The target was a CBM-cenC domain-containing protein from rosids, possibly just one domain of the full protein.

Target sequence: MIKNPELNEGLIGWSTFGNTVIEHRNESDGNKFVVAGKRNHFQDSVSQKAYLENDKLYTFSAWVQVSEEKALVRAVFRTVTGLKRAAETVAESKCWSMLKGGLTVDASGPAELFFETDNTSVEVWVDSVSLQPFTQEEWMSHHVESIEKVSHSTRTGNIYNIERSEK

The site combined a helix running from about Q136 to R155 with neighbouring strands and loops around L57 and G102. A 65-residue minibinder lay across it using two helices and their adjoining loops.

Starting binder: NMSMEEVFERFLRVLASMPELRFSKSQIQQLAKRLFNLYMRAMRQGRDPTDEEFRELMRRVAAGQ

Nothing here was measured: the structures were predicted, and each effect came from comparing modelled interfaces. Throughout, residues numbered up to 44 are the binder's, and those from 54 upward are the target's.

The first candidate combined E5->W in helix 1, where glutamate grazed K100, with P19->E in a loop, where proline rested on T154. It was predicted to be a poorer binder than the start. W5 only brushed H143, and E19 skimmed T154 and R155, so neither seemed to find a real foothold.

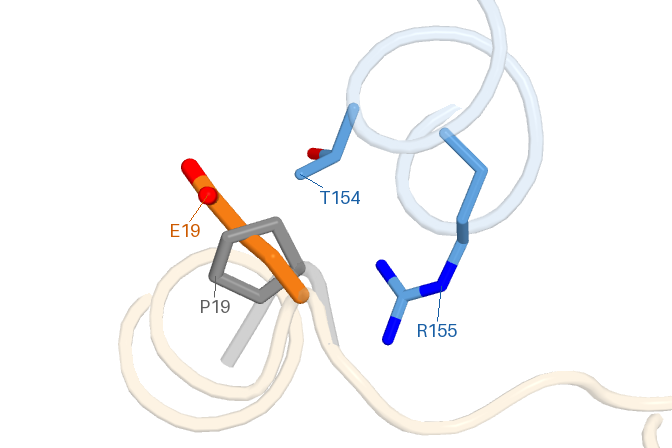
P19->E near target T154 and R155, with the old side chain gray, the new one orange and target residues blue. Dashes in these pictures mark polar contacts in a single prediction; some don't hold up in repeat predictions, and the text doesn't count them.

Next came L21->V, at a loop position without steady contact, and R44->L, whose arginine hydrogen-bonded to the N54 backbone and, through its own backbone, to T104. Modelled binding dropped sharply. No reliable pose emerged; leucine cannot make side-chain hydrogen bonds, which may have contributed.

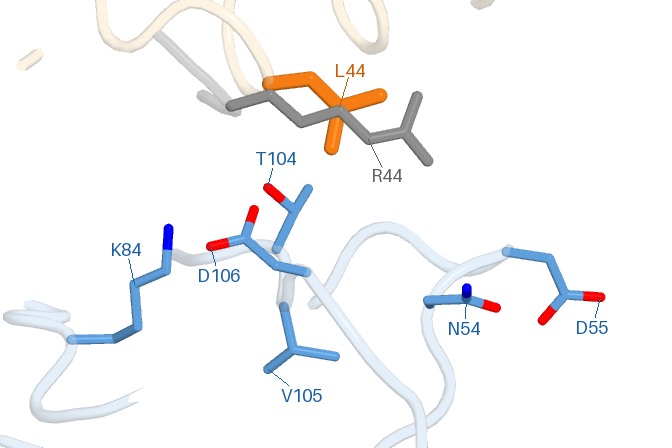
R44->L with target N54, K84 and T104.

M4->Y replaced a helix 1 methionine lying against L57, T59, F134 and W139, while Y39->V replaced a helix 2 tyrosine touching L57 and W139. The predicted complex was weaker. Y4 hydrogen-bonded to the L103 backbone but left T59 and F134, and V39 no longer reached W139, suggesting poorer hydrophobic coverage.

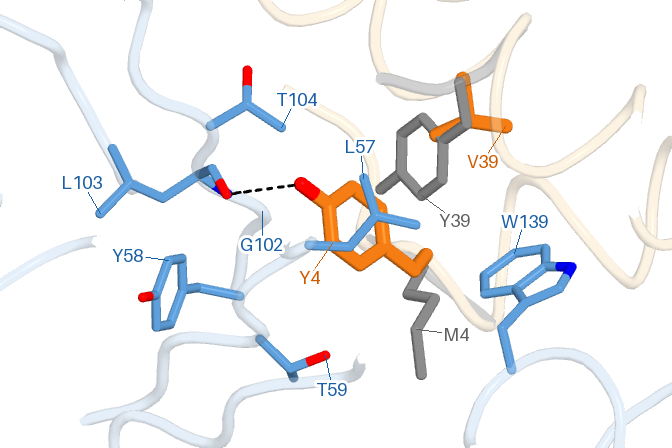
M4->Y and Y39->V around target L57, L103 and W139.

L15->I altered a contact with V150, and F23->K removed a loop ring that grazed S151. The probable effect was severe impairment. The binder could not be placed with confidence, leaving no contacts to explain why.

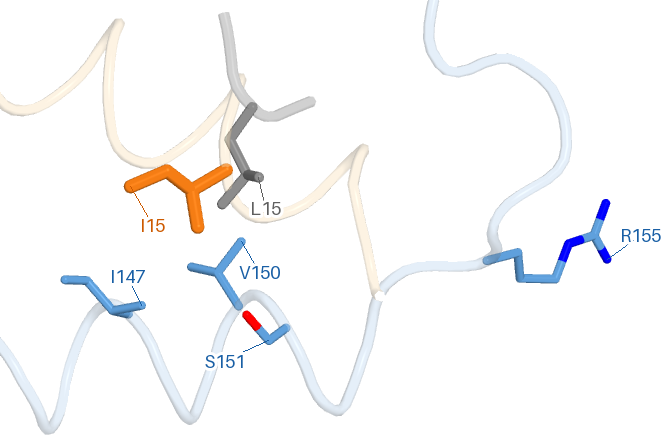
L15->I near target I147, V150 and S151.

The following candidate paired F8->I, at a ring touching H143, S146 and I147, with F36->W, at one touching L57, T135, Q136 and W139. Predicted affinity increased, making this the best design so far, and both substitutions were carried forward. I8 kept H143 and I147, while W36 added F134. E5 gained a salt bridge to K100 and M2 a backbone hydrogen bond to G102, although N37 lost its bond to Q136. The larger indole plausibly covered this patch better, but the credit could not be divided.

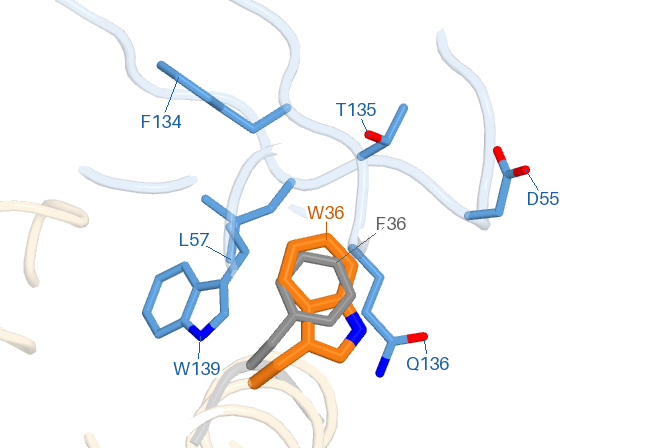
F36->W among target L57, F134, Q136 and W139.

M4->W and Y39->M changed residues that both touched W139, with M4 also against F134 and Y39 against L57. This variant was modelled as a badly compromised binder. M39 kept the tyrosine's partners, but W4 traded its own for L57 and T59, and the E5 salt bridge vanished. The bulky ring may have fitted poorly.

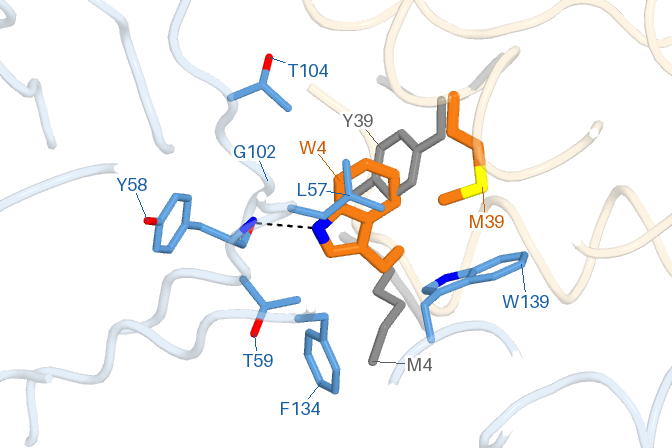
M4->W and Y39->M around target L57, T59, F134 and W139.

M4->F, at that same methionine, came with W36->F, reverting the tryptophan that spanned L57 to F134 and W139. Computed binding fell steeply. F4 added T59 and H143, and N37 regained Q136, but F36 missed F134 and the E5 salt bridge broke. This was consistent with a preference for tryptophan at 36, a flexible chain at 4, or both.

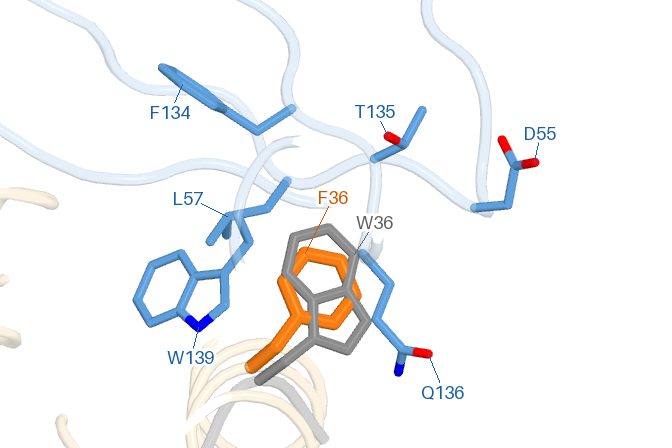
W36->F beside target L57, F134 and W139.

F23->W enlarged the ring skimming S151 and R155, and A32->V enlarged a helix 2 alanine that sat against M140 with a backbone hydrogen bond to W139. The modelled complex was much weaker. W23 settled on S151 and V32 reached H143, V144 and I147, yet I8 and L31 both lost I147. The valine may have wedged the helices apart.

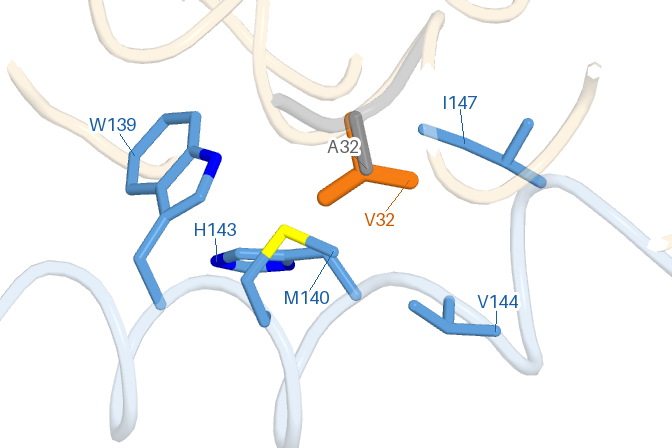
A32->V facing target W139, M140, H143, V144 and I147.

L21->T changed a residue whose backbone now bonded to R155, and I28->V shortened a helix 2 contact with I147 and E148. The prediction pointed to impairment. V28 kept both partners and added V144, whereas T21 merely brushed S151, so losing the loop's hold on R155 may have mattered.

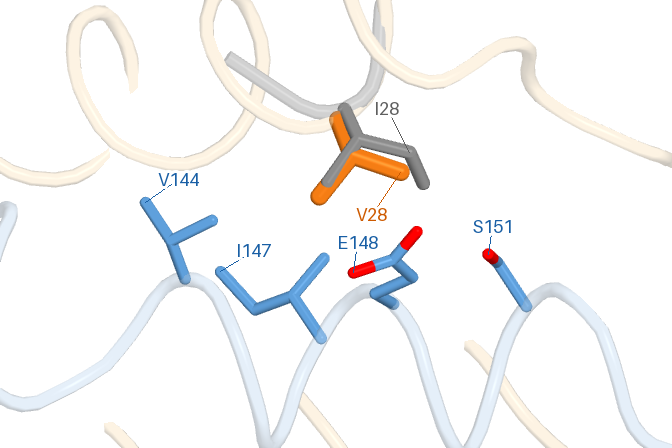
I28->V with target V144, I147 and E148.

P19->W replaced a proline now only grazing T154 and R155, and M43->A truncated a helix 2 methionine lying on G102 and T104. Expected affinity decreased greatly. W19 did little beyond brushing T154, and A43 lost G102, probably being too short to cover the strand.

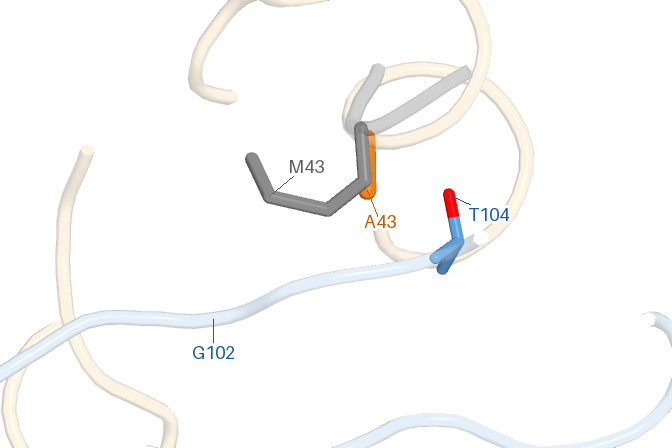
M43->A beside target G102 and T104.

V7->M lengthened a helix 1 residue just reaching W139, while M43->R put a charge over G102 and T104. The variant behaved as a poorer binder in the model. M7 engaged W139 and R43 kept the methionine's partners, but Y39 lost W139, and the M2 hydrogen bond and E5 salt bridge disappeared. Local gains apparently came at the neighbours' expense.

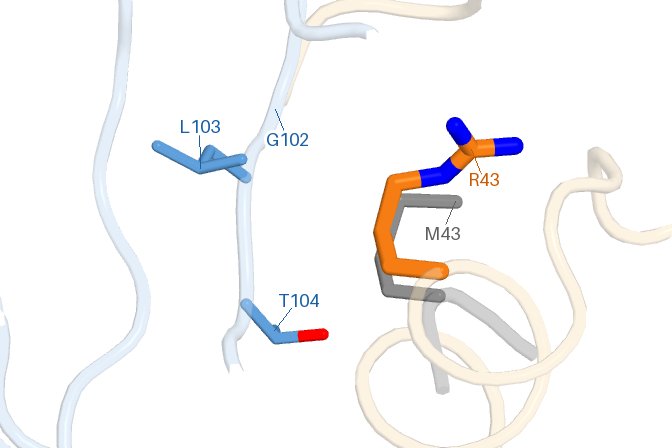
M43->R beside target G102, L103 and T104.

L15->F changed a leucine touching V150 and S151, its backbone bonded to R155, and A32->L revisited the alanine by W139 and M140. Predicted binding dropped heavily. Both new side chains reached I147, while I8 and L31 again lost it and the E5 salt bridge broke. The echo of A32->V suggested crowding at position 32.

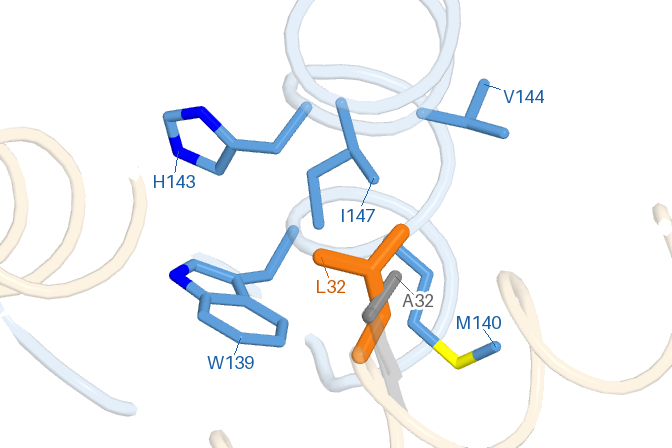
A32->L facing target W139, M140, H143, V144 and I147.

N1->S replaced the terminal asparagine bonded to the R85 backbone, and L15->I returned to the leucine by V150, S151 and R155. The modelled complex was about as tight as the best design so far, which was retained. S1 bonded to the A86 and G102 backbones, and I15 kept the leucine's contacts. That tolerance cast suspicion on F23->K in the earlier pairing, although the background differed.

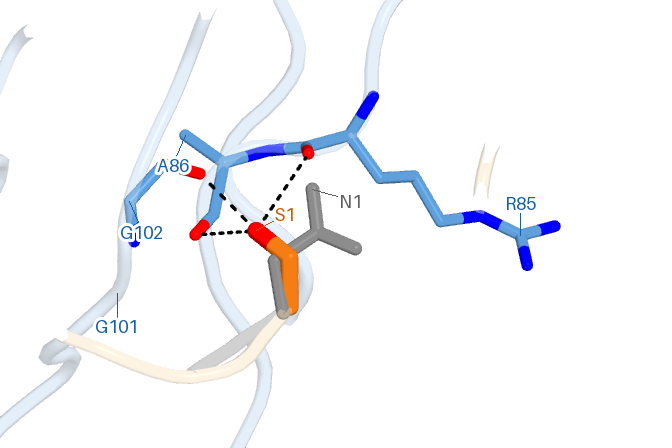
N1->S near target R85, A86 and G102.

M18->E changed a loop residue whose backbone bonded to R155, and M43->L the methionine over G102 and T104. This was a probable improvement, and both substitutions joined the best design so far. E18 made no lasting contact, but L43 added L103, R44 gained a backbone bond to K84, and I8 shifted from I147 to W139. Branched, nonpolar leucine likely suited the strand, though glutamate could have helped by facing solvent.

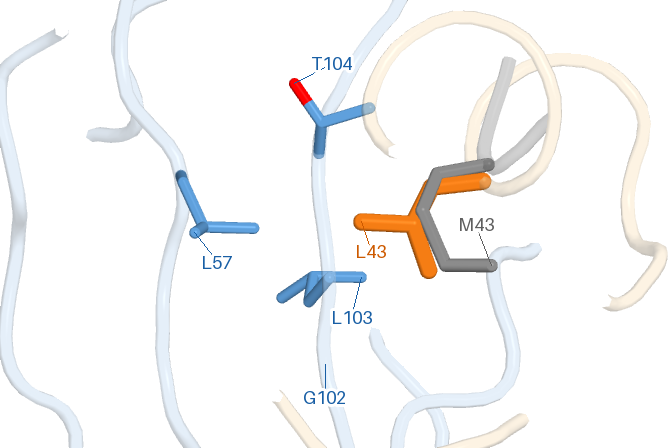
M43->L against target G102, L103 and T104.

N1->G removed the side chain bonded to R85, and L43->R replaced the leucine covering G102, L103 and T104. Computed affinity decreased markedly. G1 only skimmed K100 and G101, and R43 bonded to the R85 and G102 backbones but gave up L103, while Q29 lost M140 and V144. Polar bonds seemed a poor exchange for nonpolar cover.

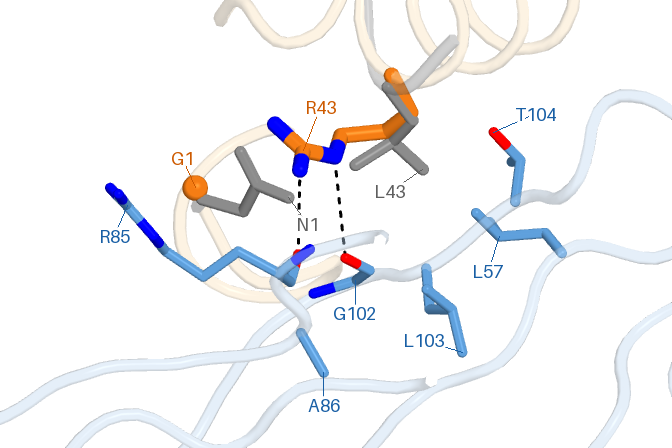
L43->R and N1->G near target R85, G102, L103 and T104.

L15->K charged the residue against V150, and F23->A removed the ring grazing S151 and R155. The variant was predicted to be severely compromised. No dependable pose was found. Lysine suits a valine surface poorly, and F23 may have supported the binder's own fold.

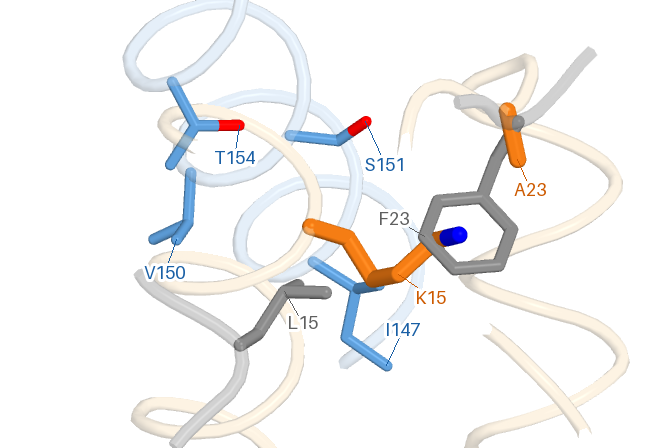
L15->K and F23->A, laid onto the earlier design's pose, near target I147, V150, S151 and T154.

P19->F replaced the proline brushing T154, and I28->H the isoleucine against I147, E148 and S151. Binding fell a long way in the model. The pose shifted and neither new residue held a steady contact, perhaps because the more polar histidine could not sit where isoleucine had.

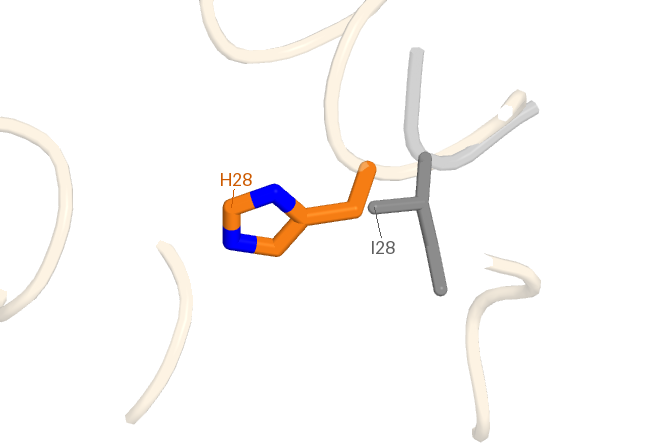
I28->H, with the old binder laid onto the new pose and no target residue close enough to draw.

K33->A shortened a helix 2 lysine lying along M140, and W36->I removed the indole spanning L57, F134, T135, Q136 and W139. The predicted complex was far weaker. A33 only skimmed Q136 and M140, I36 missed F134 and T135, and the M2 hydrogen bond went. Both side chains were probably too small.

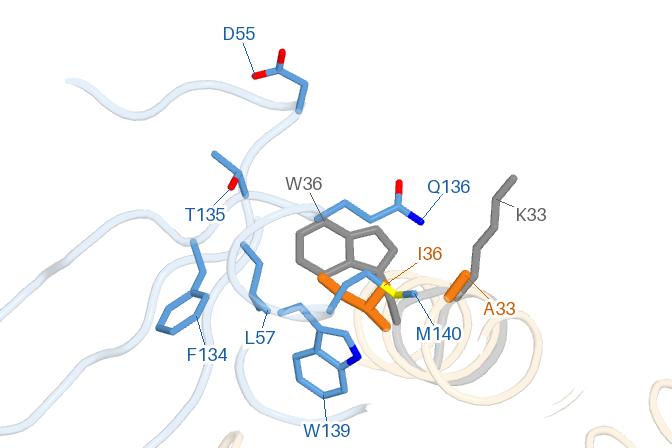
W36->I and K33->A around target L57, F134, W139 and M140.

I8->M and F11->M changed helix 1 residues, the former touching W139 and H143 and the latter I147. The likely result was a large impairment. Both methionines kept those partners and only M4 lost T59, so the contacts did not explain the size of the drop.

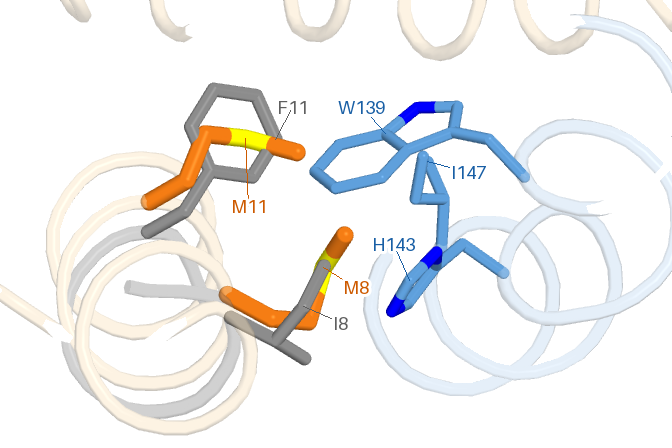
I8->M and F11->M against target W139, H143 and I147.

The best design overall carried F8->I, M18->E, F36->W and M43->L. It was predicted to bind far better than the start, with a confidently modelled interface.

Final binder: NMSMEEVIERFLRVLASEPELRFSKSQIQQLAKRLWNLYMRALRQGRDPTDEEFRELMRRVAAGQ

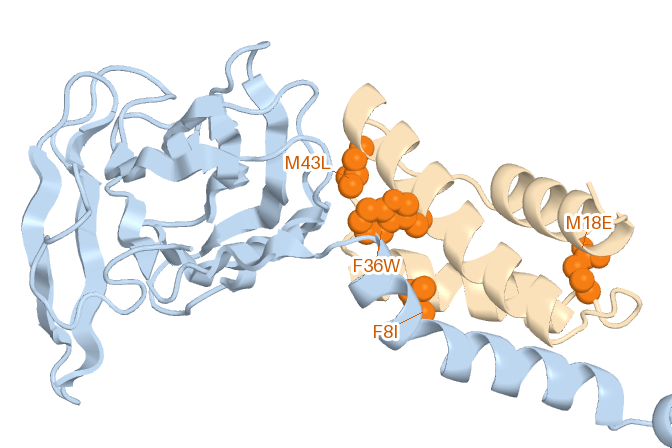
The final complex, target pale blue and binder pale orange, with side chains that differ from the start as orange spheres.

Since substitutions came in pairs, the preferences at single positions remained inferences. The predictions favored a mostly hydrophobic face over the target's L57, F134 and W139, with tryptophan at binder position 36, tyrosine at 39 and flexible methionine at 4. Along the target helix they favored I8 by W139 and H143, F11, I28 and L31 around I147, L12 and leucine or isoleucine at 15 by V150, and a small alanine at 32. Leucine at 43 suited the G102 to T104 stretch, while R44, the M2 backbone and the E5 salt bridge to K100 secured the edges.

The predictions argued against aromatics at 4, bulk at 32, smaller residues at 36, alanine or arginine at 43, and replacing P19, F23 or R44. Extra contacts from a larger side chain were not enough when its neighbours lost theirs.